Q: The target is MAU2 chromatid cohesion factor homolog: MDNAEAQFTTALRLTNHQELWAFIVTNLASVYIREGNRHQELYSLLERINPDHSFPVSSHCLRAAAFYVRGLFSFFQGRYNEAKRFLRETLKMSNAEDLNRLTACSLVLLGHIFYVLGNHRESNNMVVPAMQLASKIPDMSVQLWSSALLRDLNKACGNAMDAHEAAQMHQNFSQQLLQDHIEACSLPEHNLITWTDGPPPVQFQAQNGPNTSLASLL

The starting binder is a nanobody, numbered sequentially along its chain: QWQLVESGGGLVQAGGSLRLSCTASGFTSSDYMTAWYRQTAGNEREWVAFILWDGLELYAKSVKGRFTISRDNAKNTVYLQMNSLKPEDTAVYYCATNNFFGLDGDPDHWGQGTPVTVSS

Folding the sequences together gives this model.
């Protein structure tokens, strides 16, 4: 988490591309929310991405990310109706902008909210499309999250065999994410660059780390 | 026993319209996610549209602005209105829904499919 925070903070200072900003902001907010003791940093970030501000059309991705982050924050604060409202707005914007990863994240989070509220039918109705979208992207972190919810939903409904199958799926996704991380850390790019005439270009980091590492923080 | 029956497919010229229907029996379709998928020859099924709990509609990029999913709860039916059809829309169209467990992200209940052919 500390290394991820440093990478996202640095990327925010170096980029002015709005879609990359939305991705970076979403992941940084998720780090602050999950650590639980970073409320000052989180509130500062939330003020920078206030979704009630008028956004230019080219920044609709940032607006969708702003709604998602507020939905996630409301969920961790136990304000479930507020979280649902923010995530509904996220879904409208993320689908309109073809941000399929954000759509999948919003669906699985809505599924989690309905599960916590005891509405198992609506939870299932959100988790299945989340899994479908995540498998096509692919986004294995959303599939991991979705399989955990399917396990718990089937357990709560007395479907022990289906719960066991979902638990096996969850374990399989967890093992694959770990293997992908190990492979990324073992890439020859860490050993291939020999600098004889000065500092190397930083383009190498953009190809190797950001998409895989940043996506898995959600 | 859960069943989904598609209808409304057929042959249409490019630029034309069709309305597909998916009628559910054995369950209340508004209690579950309902989706439209399509499959072209030799390819995997691809999702086309979802309709969610409060009527929110989600669309694949390839059909956005041309297709509309809707629901009639009194008839236990979900519709796909397909406008401005292109030859690329030629496929077998399936409606699908889920129970509590969909392995590999696929719905666990499918209709028989309704073929749509869009001629040049």

A: All structures and binding outcomes here are computed predictions, not measurements.

Q: Is the combination of Phe50Leu, Trp53Ser and Leu58Ile in the binder's CDR2 favourable for binding?

A: No, it is predicted to be unfavourable, so the starting design remains the current lead. Trp53 lies against target Leu110, Phe114, Glu122 and Met126, whereas serine only hydrogen-bonds to target Glu122 and Asn125. Leu50 keeps target Pro129, and Ile58 adds target Thr103 and Leu107. Losing the large ring probably outweighs those gains.

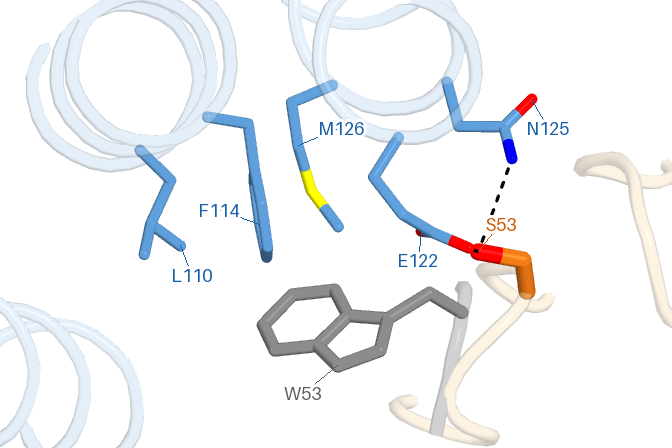
Trp53Ser near target Leu110, Phe114, Glu122 and Met126, with the old side chain gray, the new one orange and target residues blue. In every panel, a dashed line is a polar contact in that particular model; the description keeps to bonds found in a majority of the models.

Q: What affinity change is expected from Asp54Trp?

A: A large decrease. This CDR2 aspartate forms a salt bridge with target Arg88, which a bulky, neutral tryptophan cannot replace. The variant has no reliable modelled placement.

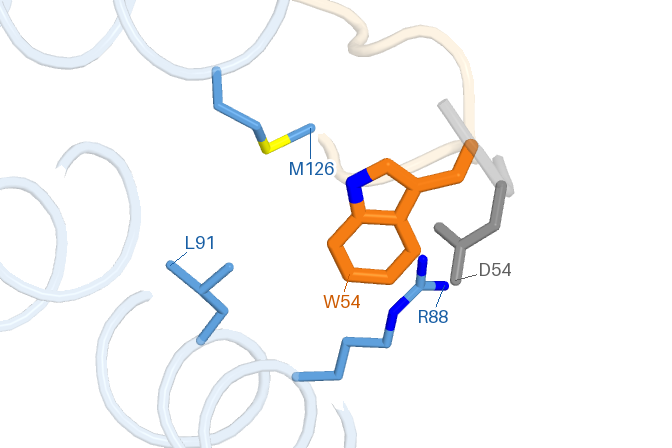
Asp54Trp beside target Arg88, Leu91 and Met126.

Q: Would skipping the design with Asp31His, Leu56Asp and Phe100Val mean missing a better binder?

A: No, predicted binding falls sharply, and the binding geometry becomes uncertain. In the current lead, Asp31 in CDR1 pairs with target Arg121, Leu56 in CDR2 rests on target Arg88, Leu91 and Lys92, and Phe100 in CDR3 covers target His120, Arg121, Asn124 and Cys157. Disrupting any of these could contribute.

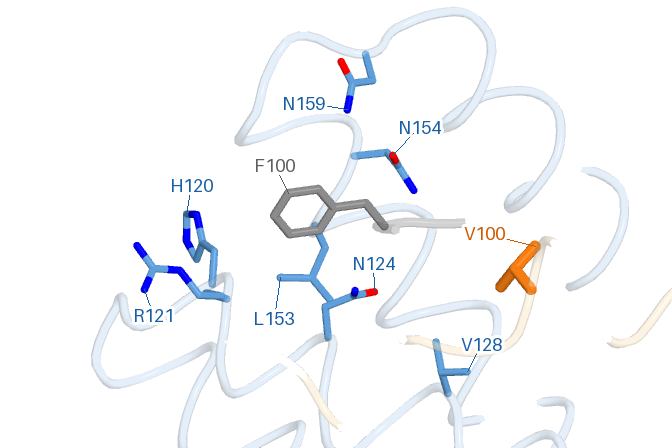
Phe100Val overlaid on the earlier design's pose, near target His120, Arg121 and Asn124.

Q: What does Pro107His do to the strength of the complex?

A: It weakens the modelled complex and leaves no dependable pose. Pro107 in CDR3 only grazes target Gln132, so contacts don't explain the loss.

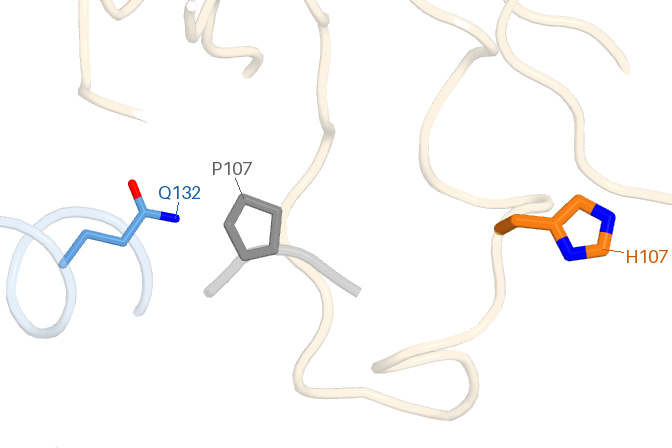
Pro107His overlaid on the earlier design's pose, beside target Gln132.

Q: How does the design with Asp31Glu, Leu58His, Asn98Arg and Phe101Tyr compare with the current lead?

A: Its predicted affinity falls far short. Originally, Asp31 pairs with target Arg121, Leu58 meets target Asn95, Asn98 in CDR3 meets target Val128, and Phe101 makes only glancing contact. A long, charged arginine may suit that valine poorly, but the new contacts are uncertain and no edit is isolated.

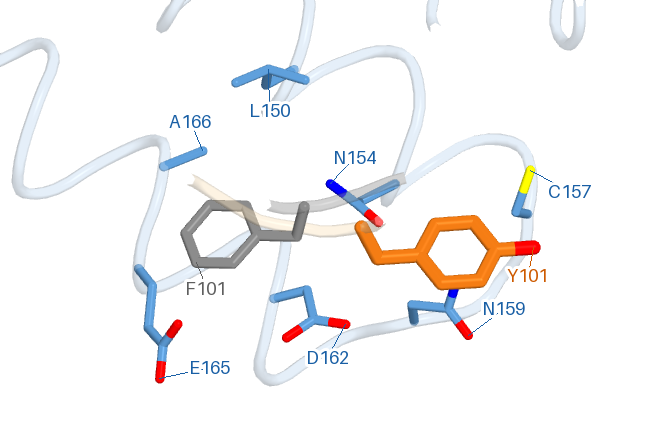
Phe101Tyr near target Leu150, Asn154 and Asp162.

Q: Is Phe50Ser a favourable edit?

A: No, it is predicted to be strongly unfavourable. The binder's phenyl ring sits against target Pro129, and a small, polar serine probably leaves that nonpolar surface uncovered. No convincing complex emerges.

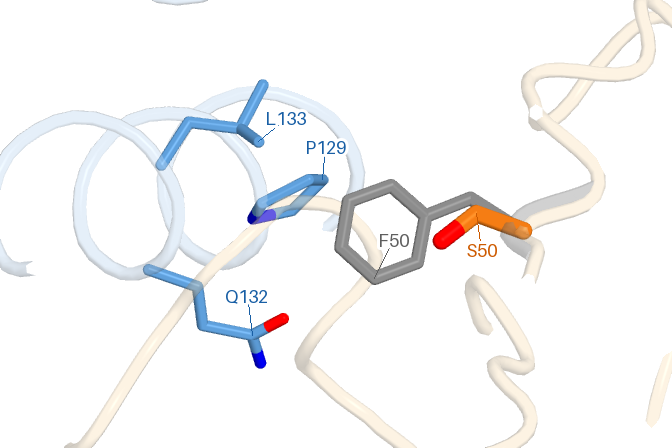
Phe50Ser overlaid on the earlier design's pose, near target Pro129, Gln132 and Leu133.

Q: How is affinity expected to change with Tyr32Phe, Leu58Ile and Tyr59Gly?

A: A steep decrease is expected, with no trustworthy pose. Tyr32 in CDR1 only brushes target Asn125, while the binder's Leu58 side chain and Tyr59 backbone both engage target Asn95. Glycine could loosen that backbone, though its effect can't be separated from the others.

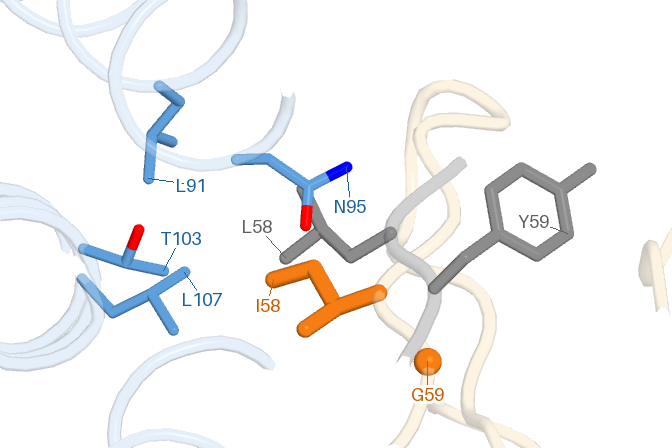
Leu58Ile and Tyr59Gly near target Asn95, Thr103 and Leu107.

Q: If I leave out the design with Phe100Tyr, Phe101Arg and Leu103Arg, do I miss a better binder?

A: No, it is predicted to bind about the same, so the current lead stays. Leu103 hardly reaches the target, whereas Arg103 forms salt bridges with target Asp162 and Glu165. Tyr100 loses target His120, and binder position 101 stays peripheral. Exposed salt bridges often gain little, because water already stabilises the charges.

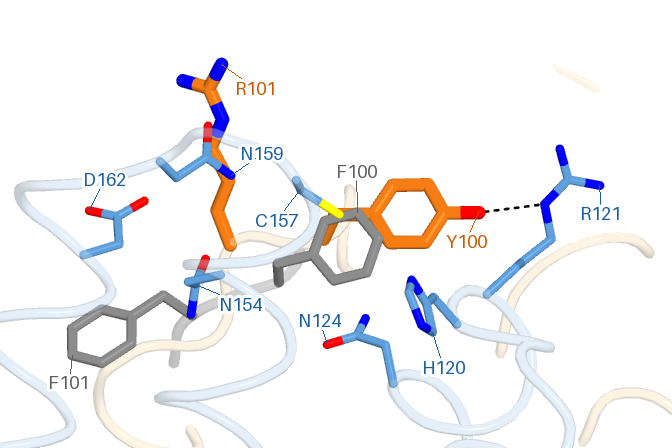
Phe100Tyr and Phe101Arg near target Arg121, Asn124, Cys157 and Asp162.

Q: What do Phe50Gly, Tyr59His, Asn98Trp and Asn99Gln do to the complex?

A: They greatly weaken it in the prediction, leaving its arrangement unresolved. Glycine removes the ring that covers target Pro129, and tryptophan may crowd target Val128. Binder positions 59 and 99 originally make backbone hydrogen bonds to target Asn95 and Asn124, which could also be disturbed.

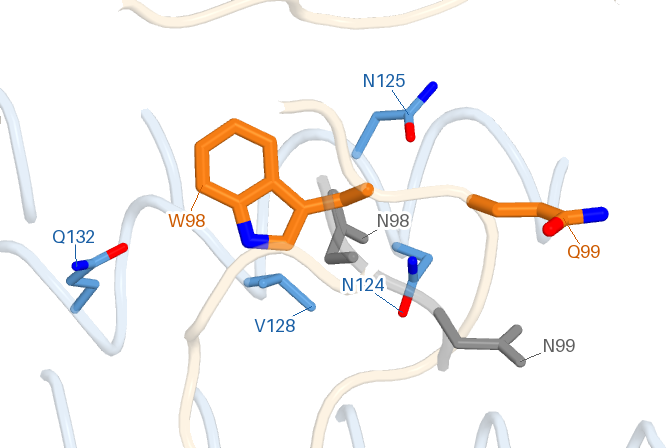
Asn98Trp and Asn99Gln near target Asn124, Asn125 and Val128.

Q: How does the design with Tyr32Ile, Leu56Asp, Asn98Ile and Phe100Thr measure up to the current lead?

A: It falls far below in computed affinity and cannot be placed reliably. Aspartate puts a charge where Leu56 meets target Leu91, and threonine removes the ring lying along target His120 and Arg121. Both are plausible costs among the four edits.

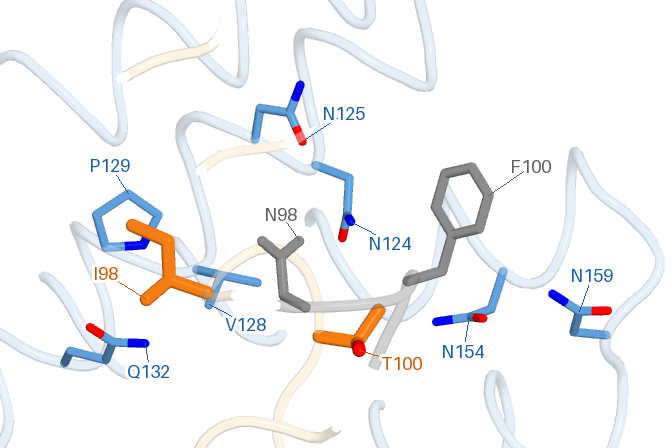
Phe100Thr and Asn98Ile overlaid on the earlier design's pose, near target Asn124, Asn125 and Val128.

Q: Are Phe100Tyr, Leu103Arg and Asp106Arg favourable together?

A: Yes, they are predicted to be favourable, and this design becomes the current lead. Tyr100 trades the phenylalanine's contacts for target Asp162, Arg103 pairs with target Glu165, and binder Pro107 now meets target Val128. Asp106 skims target Gln132, while Arg106 has no stable partner. The earlier design with Tyr100 and Arg103 only ties, so adding Arg106, keeping Phe101, or both seem to matter.

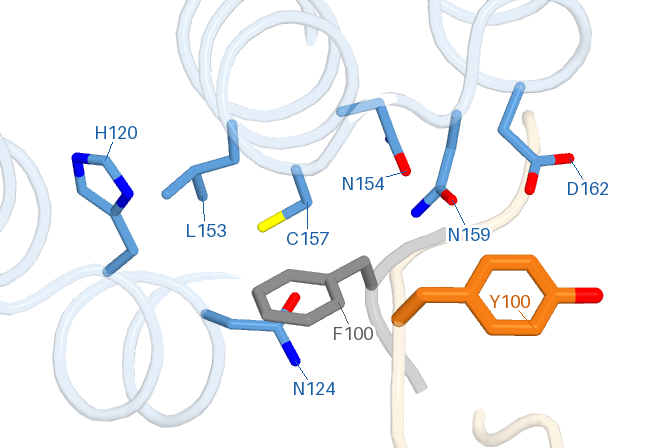
Phe100Tyr near target His120, Asn124, Cys157 and Asp162.

Q: What is the expected effect on affinity of Leu52Asn, Leu56Asp and Pro107Met?

A: A large decrease, with no settled binding mode. Leu52 touches target Met126 and Leu56 touches target Leu91, so making both polar probably costs hydrophobic packing. Methionine also replaces the rigid proline beside target Val128.

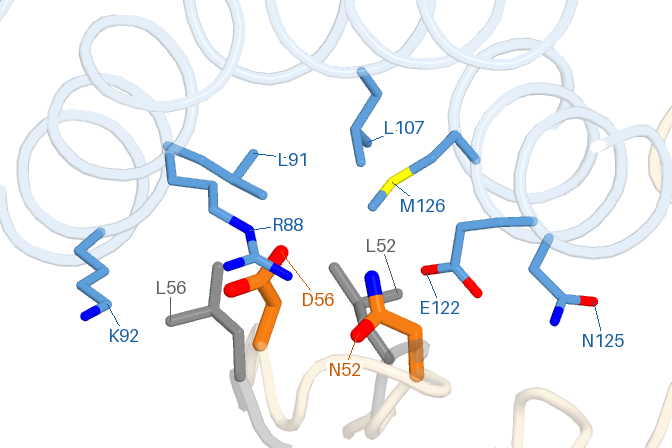
Leu56Asp and Leu52Asn near target Arg88, Leu91, Lys92 and Met126.

Q: Would dropping Leu56Ile mean missing a better binder?

A: No, modelled binding is about the same, and the edit isn't kept. Isoleucine retains target Arg88 and Leu91 but loses Lys92, and binder Phe101 loses target Leu153. Keeping a similar hydrophobic side chain appears to be enough.

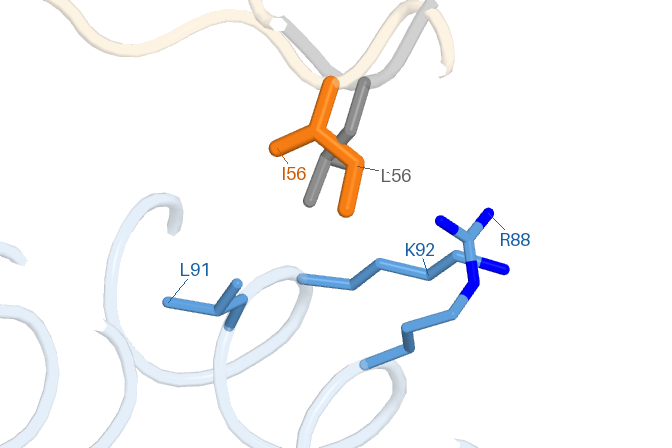
Leu56Ile beside target Arg88, Leu91 and Lys92.

Q: How does Leu58Gln affect the strength of the complex?

A: It is predicted to weaken it greatly. In the current lead, Leu58 touches target Asn95 and Leu107. Glutamine gains hydrogen bonds to target Asn95 and the Leu91 backbone but loses Leu107. Binder Met33 and Phe50 also lose target Val128 and Gln132, respectively. The new bonds apparently don't repay the lost packing.

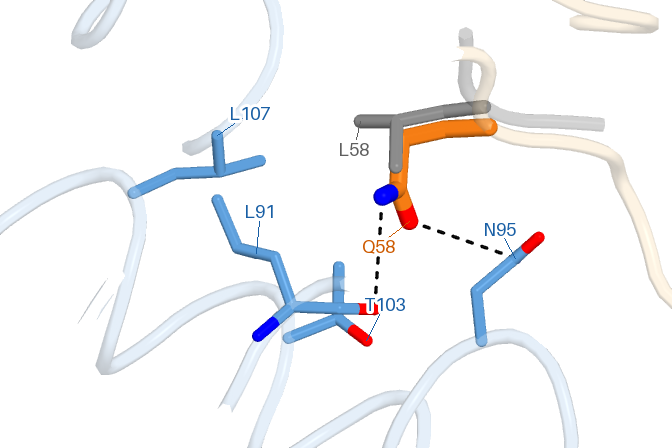
Leu58Gln near target Leu91, Asn95 and Leu107.

Q: Where does the design with Asp31Ile, Leu58His and Asn98Phe stand against the current lead?

A: Far behind in predicted affinity, with its placement in doubt. Histidine brings polarity near target Leu107, and phenylalanine adds bulk near target Val128. Asp31 binds target Asn125 through its backbone here, so the part played by isoleucine is less clear.

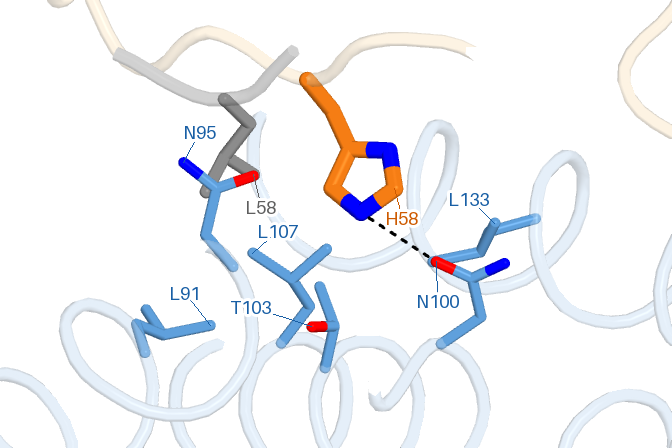
Leu58His near target Asn95, Thr103 and Leu107.

Q: Is Leu52Ile favourable for binding?

A: Yes, strongly so in the prediction, and it joins the current lead. Both side chains touch target Met126, but the binder's neighbouring Trp53 now also reaches target Lys84 and Arg88. Isoleucine branches closer to the backbone, which may seat CDR2 and its tryptophan better.

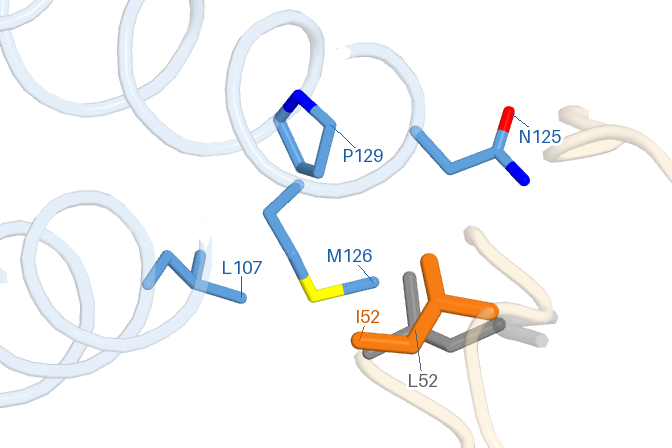
Leu52Ile near target Leu107, Met126 and Pro129.

Q: What affinity change is expected with Met33Val, Phe101Arg, Gly102Lys and Pro107Ile?

A: An increase, and all four are kept. Val33 in CDR1 still lies against target Asn125 and Val128, though without the backbone hydrogen bond, and Ile107 keeps target Val128. Binder positions 101 and 102 make little contact before or after. Elsewhere, binder Asn98 gains a hydrogen bond to target Asn125, while framework Tyr37 and Lys64 gain contact with target Gln132 and Ala96. The benefit may be a better overall fit, with no single edit identifiable as the cause.

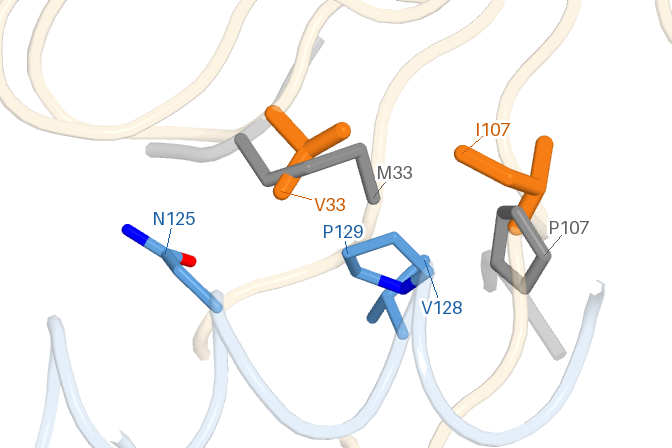
Met33Val and Pro107Ile near target Asn125, Val128 and Pro129.

Q: Which design is best overall?

A: The one carrying Met33Val, Leu52Ile, Phe100Tyr, Phe101Arg, Gly102Lys, Leu103Arg, Asp106Arg and Pro107Ile. It has a confidently modelled interface and is predicted to bind far better than the start.

Its sequence is: QWQLVESGGGLVQAGGSLRLSCTASGFTSSDYVTAWYRQTAGNEREWVAFIIWDGLELYAKSVKGRFTISRDNAKNTVYLQMNSLKPEDTAVYYCATNNYRKRDGRIDHWGQGTPVTVSS

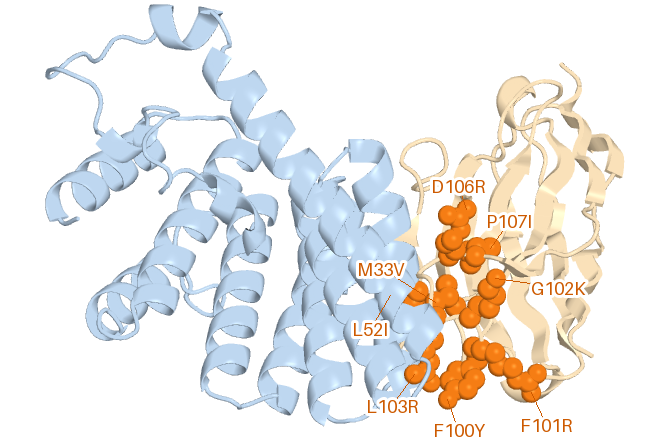
The final complex, with the target pale blue, the binder pale orange and side chains that differ from the start as orange spheres.

Q: What does this target want from a binder?

A: The predictions favour a largely hydrophobic CDR2 against the target's helices: aromatic Phe50 on target Pro129, branched Ile52 on target Met126, and large Trp53 across target Leu110, Phe114 and their neighbours, with leucine or isoleucine at binder position 56 and leucine at 58.

Around that core, they favour complementary charges, with binder Asp31, Asp54 and Lys64 pairing with target Arg121, Arg88 and Asp98, respectively. Framework Tyr37 and Trp47 cover target Gln132, while binder Val33, Asn98 and Ile107 gather at target Val128. CDR3 accepts several positive residues, although their benefit appears only in combinations.

They argue against shrinking the CDR2 aromatics, making its aliphatic residues polar even for extra hydrogen bonds, or trading Asp54 for bulk. Larger side chains at binder position 98 also look risky, though that evidence comes only from combined edits.